Client: An aspartate sits on a strand of my target, a charge flanked by hydrophobic residues. The target is a plant bHLH transcription factor ACT-like domain-containing protein from Mesangiospermae, and the binder is an antibody Fv.

Target sequence: MQVSVSSVELEKKRGFRINVSMEKSQPELLTSVLEAFEELGLDVLDADVSCADDTAFRLEALGSSQSEAAERSVDEQMVRHAVLQAIKKCMDGSSI

Starting Fv: VH: EVKLVESEGGLVQPGSSMKFSCTASGFIFITQQMAWVRQVPGKGLEWVANIGMVRGKADYLDSLKSRFIISRDNAKNILYLQMSSLKSEDTATYYCARYTGRYGFDYWGQGTTLTVSS VL: DIVMTQSQKFMSTSVGDRVSVTCKASQNIGDDLAWYQQKPGQSPKALIYSASNRHSGVPDRFTGSGSGTDFTLTINNVQSEDLAYFCQQSYSYPLTFGGGTKLEIK

Co-folded model of the target and the binder:
């Protein structure tokens, strides 16, 4: 499992490059990660997703803050933490 | 190629309800905000509603909030607009659009016309 | 609500001319402004985002400029199908459009 988040500048605005890589996809994994983005107030400007069947899950997303308030209060670590928590919640739910 | 195709329009009487659908293709639908924008004949463009990614928050023009519901079916890649208690001032061409805050409404459907007339 | 004003509702011009379409926001919106083109019988088409960036496939004869409250779309080499232009702010809800500027081609 790998999750990386880096800050990028998107024409004078701060954005995030988000990469998630897992050896095995889970049901609702994509949904859970995207809900985490929305709770942080991020739009997805571009995305590449591979999550078919029980094969590897890969998400490469370019995110941008929806508002000035989100831009001021959200950084790389918060995004990474939210993504990791979403993945953990999804995996814990399936292991019961 | 991004494609947005609205359902057929119609002529209805005041007080009626109507539901438009918009079939999306050429992009990962669940990752994108979607919107409805309308154009009243002889007037400009008016934003109706946005819906966030996945099951996201809807935002509405305040005057429409009590009568219009935006929703999405991510399994079928369909955006919906449910309109109730229709009035003559709702007569317009309705556009399905993809919305990304920094890019605005970057792709639009061909439009579908609602006529509300007694 | 942020009011977007396009004071020039109609502009007379000729093929090959250079025209400037203006848009004024009722408050500072930074560069959160888009421009759209609409041809007769067609849906709007995205031209410019973030005040000055052309969308993919948009000819370089379209140039966006400005920030804050005053914005301009400059159209070089006007063509017979260049008909209506709308600005739109994405700074805050409700999202709002300018009233539009229609070119009348001689």
């Amino acid at each position: 499992m790998q999750v990386s988040v880096s800050s990028v500048e998107l024409e004078k605005k701060r954005g995030f490059r988000i990469n998630v890589s897992m050896e095995k996809s889970q049901p609702e994994l994509l949904t859970s990660v995207l809900e985490a983005f929305e709770e942080l107030g991020l739009d997805v400007l571009d995305a590449d997703v591979s999550c078919a069947d029980d094969t590897a899950f890969r998400l490469e997303a370019l995110g941008s803050s929806q508002s000035e308030a989100a831009e001021r209060s959200v950084d790389e670590q918060m995004v990474r933490h939210a993504v990791l928590q979403a993945i953990k919640k999804c995996m814990d739910g399936s292991s019961i | 190629e991004v494609k947005l195709v609205e359902s057929e329009g119609g002529l209805v009487q005041p007080g009626s309800s109507m539901k438009f659908s918009c079939t999306a293709s050429g992009f990962i639908f669940i990752t994108q905000q979607m919107a409805w924008v309308r154009q009243v004949p002889g007037k400009g463009l008016e934003w109706v509603a946005n819906i966030g990614m996945v099951r996201g928050k809807a935002d509405y023009l305040d005057s429409l909030k009590s009568r219009f519901i935006i929703s999405r079916d991510n399994a079928k890649n369909i955006l919906y607009l449910q309109m109730s208690s229709l009035k003559s001032e709702d007569t317009a061409t309705y556009y399905c659009a993809r919305y990304t805050g920094r890019y605005g409404f970057d792709y639009w459907g061909q439009g579908t016309t609602l006529t509300v007339s007694s | 609500d942020i009011v977007m004003t396009q004071s020039q509702k109609f502009m007379s011009t000729s093929v090959g001319d250079r025209v400037s379409v203006t848009c004024k926001a009722s408050q500072n919106i930074g560069d959160d402004l888009a421009w759209y083109q609409q041809k007769p019988g067609q849906s709007p088409k995205a031209l410019i985002y973030s005040a000055s960036n052309r969308h993919s496939g948009v000819p370089d004869r379209f140039t966006g400029s400005g920030s804050g409250t005053d914005f301009t779309l400059t159209i070089n080499n006007v063509q017979s199908e260049d008909l209506a232009y709308f600005c739109q702010q994405s700074y805050s809800y409700p999202l709002t459009f300018g009233g539009g500027t229609k070119l009348e081609i001689k």

Consultant: That aspartate is target D43. Binder residues are marked HC or LC for heavy or light chain, and numbering is sequential along each chain. All structures and mutation effects here are computed, not measured.

Client: LC N53, in CDR-L2, rests against target E11. Does N53D make the binder stickier?

Consultant: No, it is predicted to be about equally sticky. The aspartate puts a like charge beside target E11, and LC D32 nears target E68. A new hydrogen bond from LC S52 to target K12 may offset the repulsion.

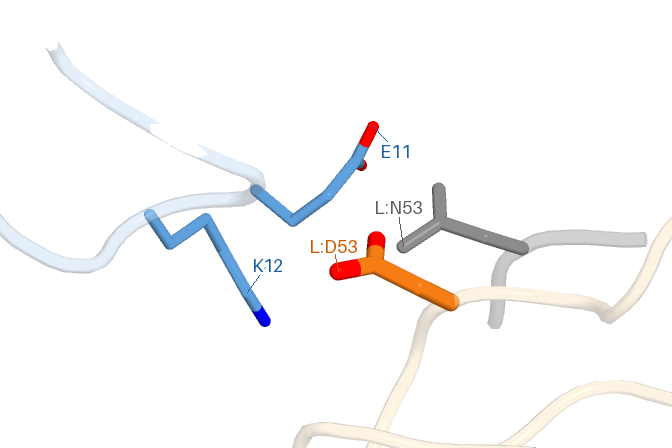
LC N53D near target E11 and K12, with the old side chain gray, the new one orange and target residues blue. Only one of the repeated predictions is pictured each time, with dashes for its possible hydrogen bonds; only those that persist from model to model count as bonds in the text.

Client: LC Y91, in CDR-L3, grazes target E68. Is Y91P likely to reinforce the interaction?

Consultant: No, the prediction leaves it as is. Proline meets target Q66 and S67, while HC R102 trades target L10 and L45 for Q66, so gains and losses may cancel.

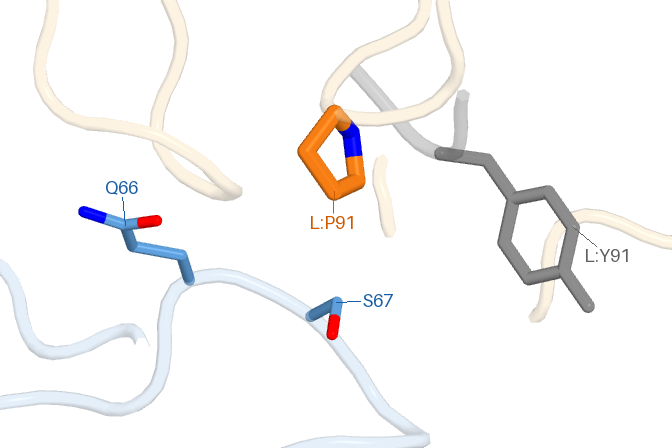
LC Y91P with target Q66 and S67, the old binder overlaid on the new pose.

Client: HC K57, in CDR-H2, just reaches target E38. Is the K57Y mutant a better binder than the current lead?

Consultant: No, they are predicted to be on par, so the starting design stays. Tyrosine finds no lasting contact, which suggests the lysine contributes little.

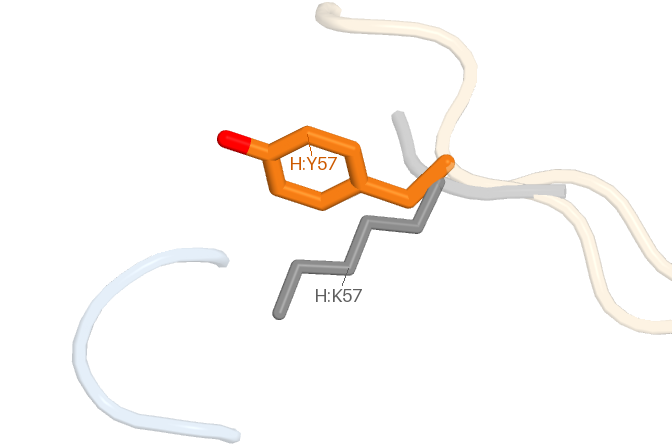
HC K57Y, with no target residue close enough to draw.

Client: HC T31, in CDR-H1, nestles against target L34, V44 and A47. Would T31N bind more weakly or more strongly?

Consultant: Far more weakly, by prediction. The mutant cannot be placed reliably on the target, so its contacts are unknown. Asparagine probably suits this hydrophobic patch poorly, being more polar and lacking threonine's methyl group.

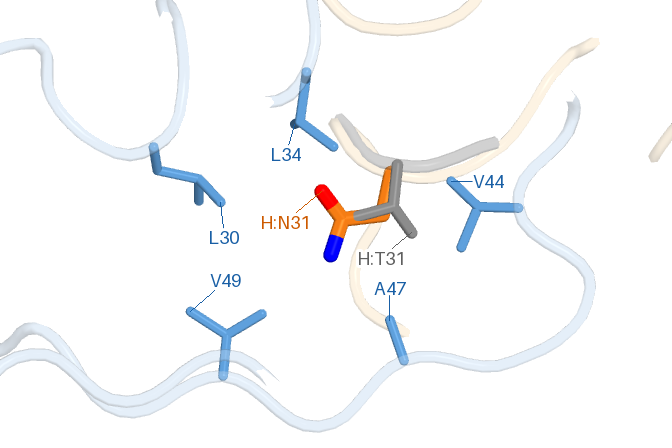
HC T31N overlaid on the earlier design's pose, with target L30, L34, V44, A47 and V49.

Client: HC Q33, also in CDR-H1, hydrogen-bonds to target D43. Does Q33R make the binder stickier?

Consultant: Yes, stickier as modelled. Arginine forms a salt bridge with target D43 and reaches target Q66. Pairing the carboxylate with a positive charge instead of a neutral amide probably helps. This mutant becomes the current lead.

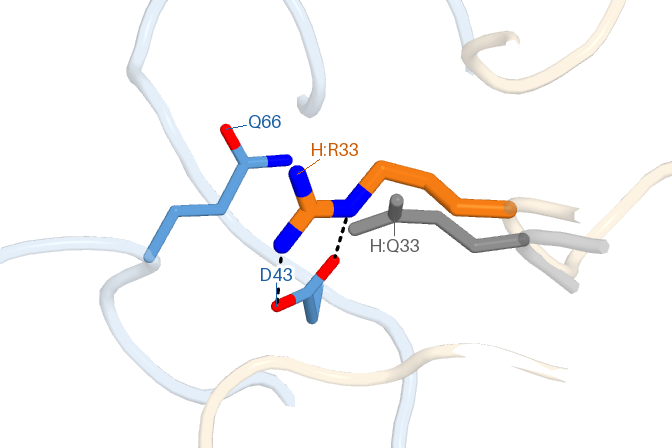
HC Q33R with target D43 and Q66.

Client: With HC R33 now touching target D43 and Q66, is R33K likely to reinforce the interaction?

Consultant: No, it is expected to undermine it. Lysine keeps the salt bridge but misses target Q66, and HC M53 loses its backbone hydrogen bond to target E38. Arginine's reach and broad guanidinium group seem to matter beyond charge alone.

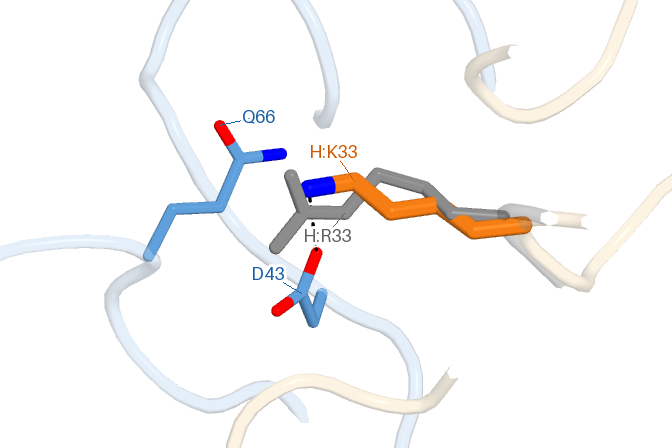
HC R33K with target D43 and Q66.

Client: HC G52, in CDR-H2, hardly meets target E38. Is G52I a better binder than the current lead?

Consultant: No, a poorer one in the prediction. Isoleucine presses against target E38, but neighbouring HC M53 loses its backbone bond to that residue and its contact with target F37. The added bulk probably displaces the loop.

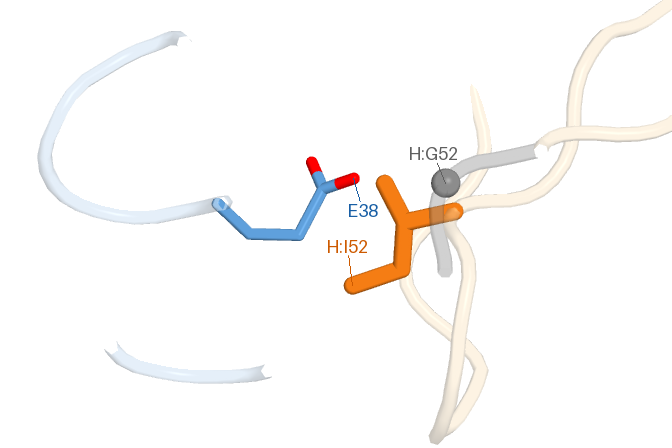
HC G52I with target E38.

Client: HC G101, in CDR-H3, hydrogen-bonds through its backbone to target D43. Would G101P bind more weakly or more strongly?

Consultant: Much more weakly, as computed. Proline touches target D43, but the hydrogen bond disappears, and HC R33 loses target Q66. The likely cause is that proline has no backbone NH to donate and constrains the loop.

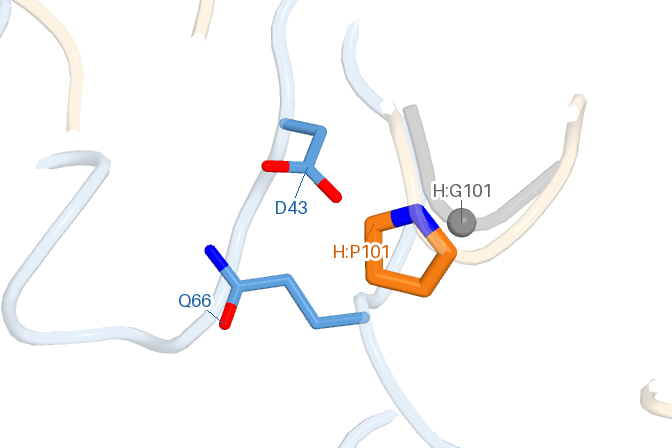
HC G101P with target D43 and Q66.

Client: HC M53, in CDR-H2, lies against target F37 and E38, with a backbone bond to the latter. Does M53N make the binder stickier?

Consultant: No, predicted stickiness is about the same. Asparagine only brushes target L34 and E38, but the backbones of HC V54 and R55 now bond to target E38, perhaps compensating.

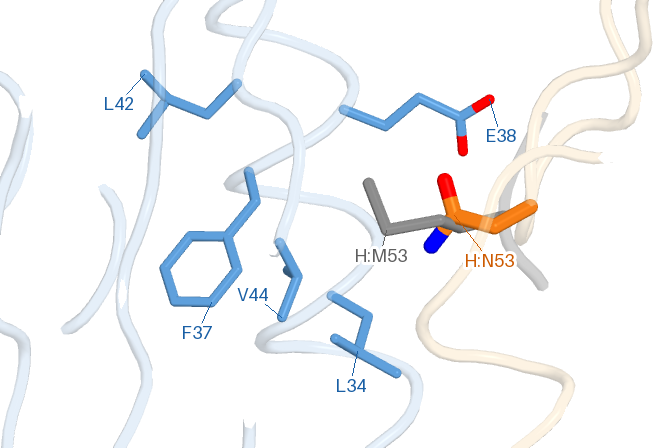
HC M53N with target L34, F37, E38, L42 and V44.

Client: Back to LC Y91 and its faint contact with target E68. Is Y91L likely to reinforce the interaction?

Consultant: No, it is expected to stay as is. Leucine makes no consistent contact. With proline also tolerated, the aromatic ring appears dispensable in these designs.

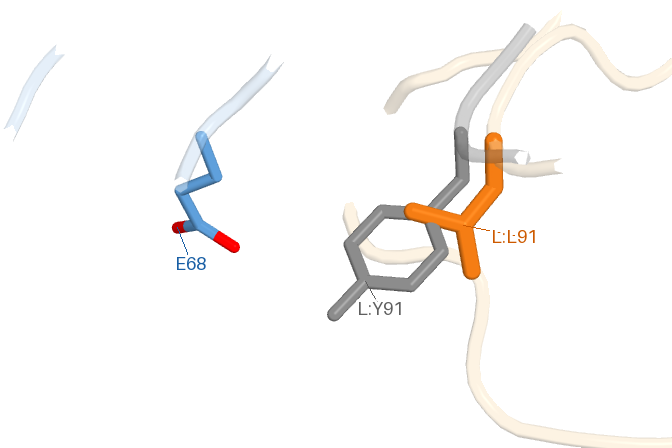
LC Y91L with target E68.

Client: In the current lead, HC T31 sits against target L34 and V44. Is T31Q the better binder?

Consultant: No, it is predicted to be poorer. Glutamine keeps target L34 but loses V44, and the salt bridge between LC D31 and target K13 goes too. As with asparagine, an amide seems ill matched to this patch.

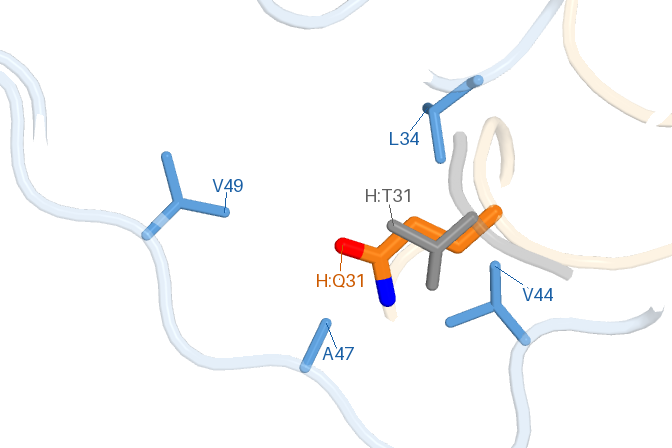
HC T31Q with target L34, V44, A47 and V49.

Client: HC T100, in CDR-H3, skims target D43 and L45. Would T100P bind more weakly or more strongly?

Consultant: More weakly, the prediction says. Proline makes the same light contacts, so they don't explain it. HC M53 does lose its backbone bond to target E38, possibly because a stiffer CDR-H3 shifts the fit.

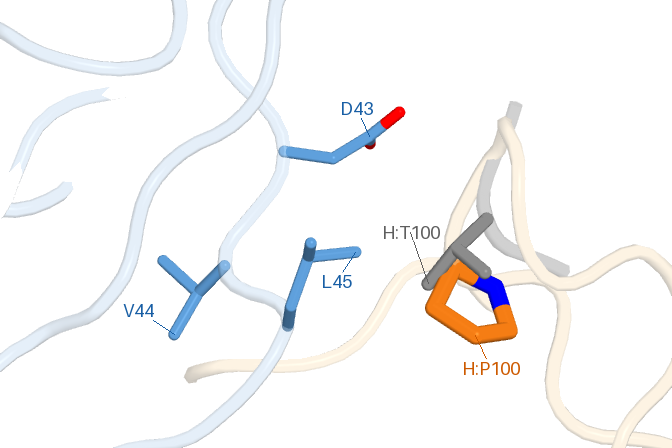
HC T100P with target D43, V44 and L45.

Client: HC K57 still has only a glancing contact with target E38. Does K57R make the binder stickier?

Consultant: No, about equally sticky as modelled. Arginine also just grazes target E38. Together with the tyrosine mutant, that suggests a peripheral position where charge matters little.

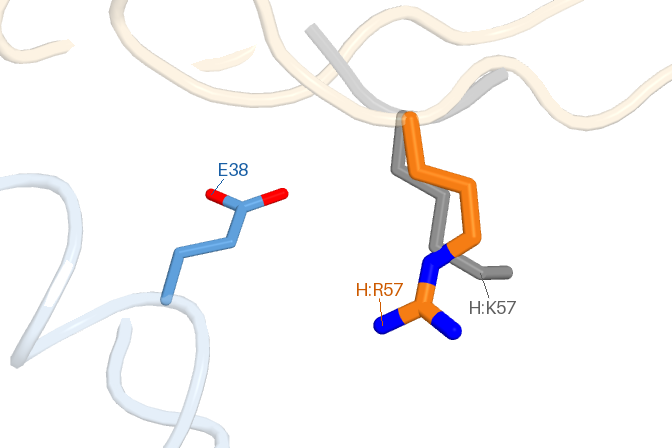
HC K57R with target E38.

Client: What about T31W, where HC T31 meets target L34 and V44? Is it likely to reinforce the interaction?

Consultant: No, it is predicted to undermine it. Tryptophan covers target L34, V44, A47 and V49, but HC I30 loses target L34, and HC Q32 loses its hydrogen bond to the target V44 backbone. The ring probably crowds out its neighbours. Given the amide results, this position seems to need both compactness and some nonpolar surface.

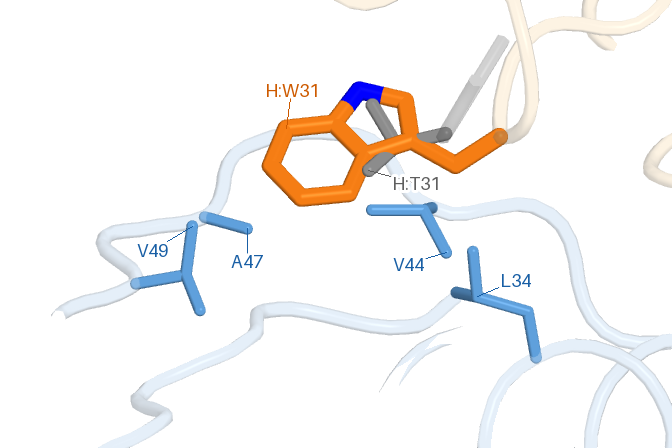
HC T31W with target L34, V44, A47 and V49.

Client: HC G101 offers target D43 its backbone hydrogen bond. Is G101R a better binder than the current lead?

Consultant: Yes, far better by prediction. Arginine keeps that bond, lies along target Q66, S67 and E68, hydrogen-bonds to the S67 backbone and forms a salt bridge with E68. These additions apparently outweigh the nearby positive charge of target K13 and the loss of LC Y49's contacts with target E11. The current lead now carries HC Q33R and G101R.

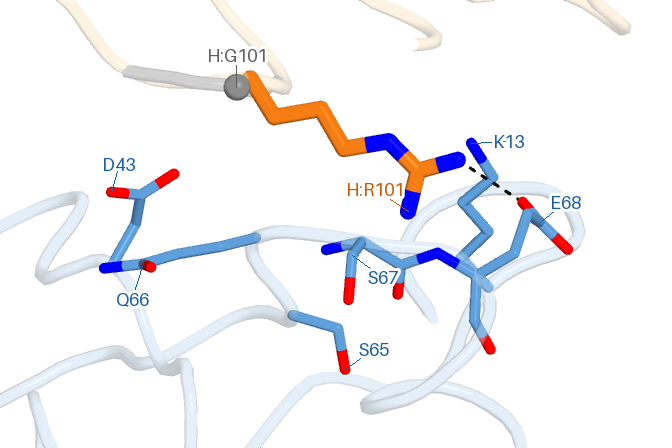
HC G101R with target K13, D43, S65, Q66, S67 and E68.

Client: HC R55, in CDR-H2, forms a salt bridge with target E35. Would R55L bind more weakly or more strongly?

Consultant: Probably neither, since the predictions are roughly equal. Leucine leans on target E35, E38 and E39, and both its backbone and that of HC V54 bond to target E38. That may make up for the salt bridge. The current lead keeps arginine.

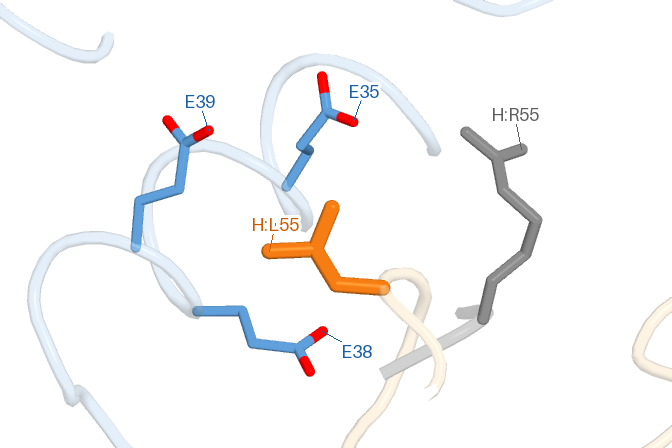
HC R55L with target E35, E38 and E39.

Client: HC Y103, in CDR-H3, rests on target L45. Does Y103F make the binder stickier?

Consultant: No, it is computed to be about as sticky. Phenylalanine keeps the contact with target L45, so the hydroxyl appears unnecessary.

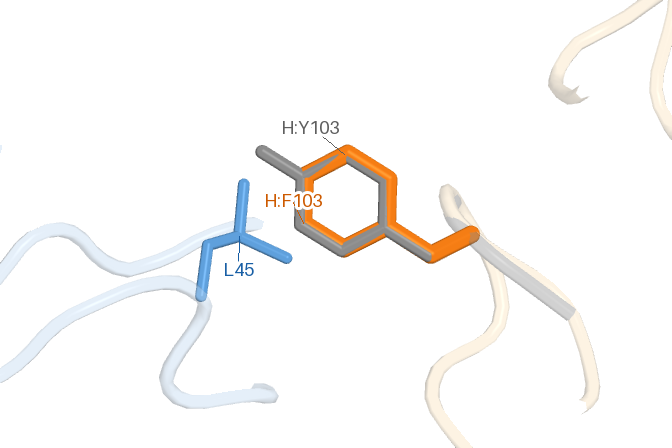
HC Y103F with target L45.

Client: Which design comes out best overall?

Consultant: The one with HC Q33R and HC G101R and an unchanged LC. It is predicted to bind far better than the starting design, and its interface is modelled with confidence.

Final Fv: VH: EVKLVESEGGLVQPGSSMKFSCTASGFIFITQRMAWVRQVPGKGLEWVANIGMVRGKADYLDSLKSRFIISRDNAKNILYLQMSSLKSEDTATYYCARYTRRYGFDYWGQGTTLTVSS VL: DIVMTQSQKFMSTSVGDRVSVTCKASQNIGDDLAWYQQKPGQSPKALIYSASNRHSGVPDRFTGSGSGTDFTLTINNVQSEDLAYFCQQSYSYPLTFGGGTKLEIK

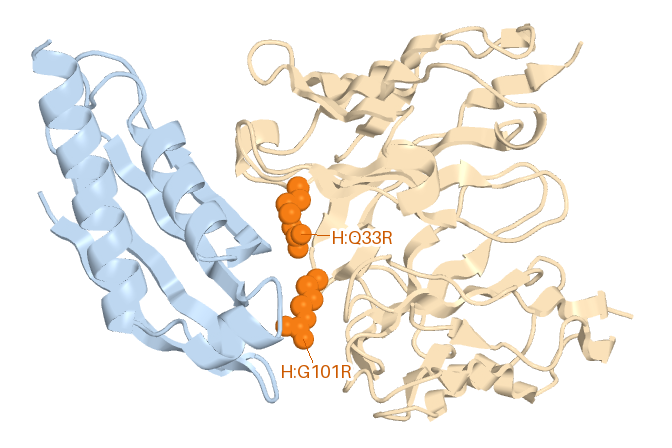
The final complex, with the target pale blue, the binder pale orange, and HC R33 and R101 as orange spheres.

Client: So what does this target want from a binder?

Consultant: The predictions favor arginines at HC 33 and 101, engaging target D43 and the stretch from Q66 to E68. HC 33 supplies the salt bridge to target D43, and lysine is a poorer substitute there. HC 101 supplies a backbone bond to the same aspartate while its side chain reaches target E68.

They also favor compact threonine at HC 31 against target L34 and V44, with HC Q32 bonding to the target strand's backbone. Around them, HC I28, I30, M53 and V54 provide nonpolar packing, and an aromatic ring at HC 103 meets target L45.

They disfavor amides or tryptophan at HC 31, isoleucine's bulk at HC 52, and proline at HC 100 or 101. The mutations tried at HC 53, 55, 57 and 103 and at LC 53 and 91 make little predicted difference. Extra contact seems to help most when the existing backbone hydrogen bonds survive.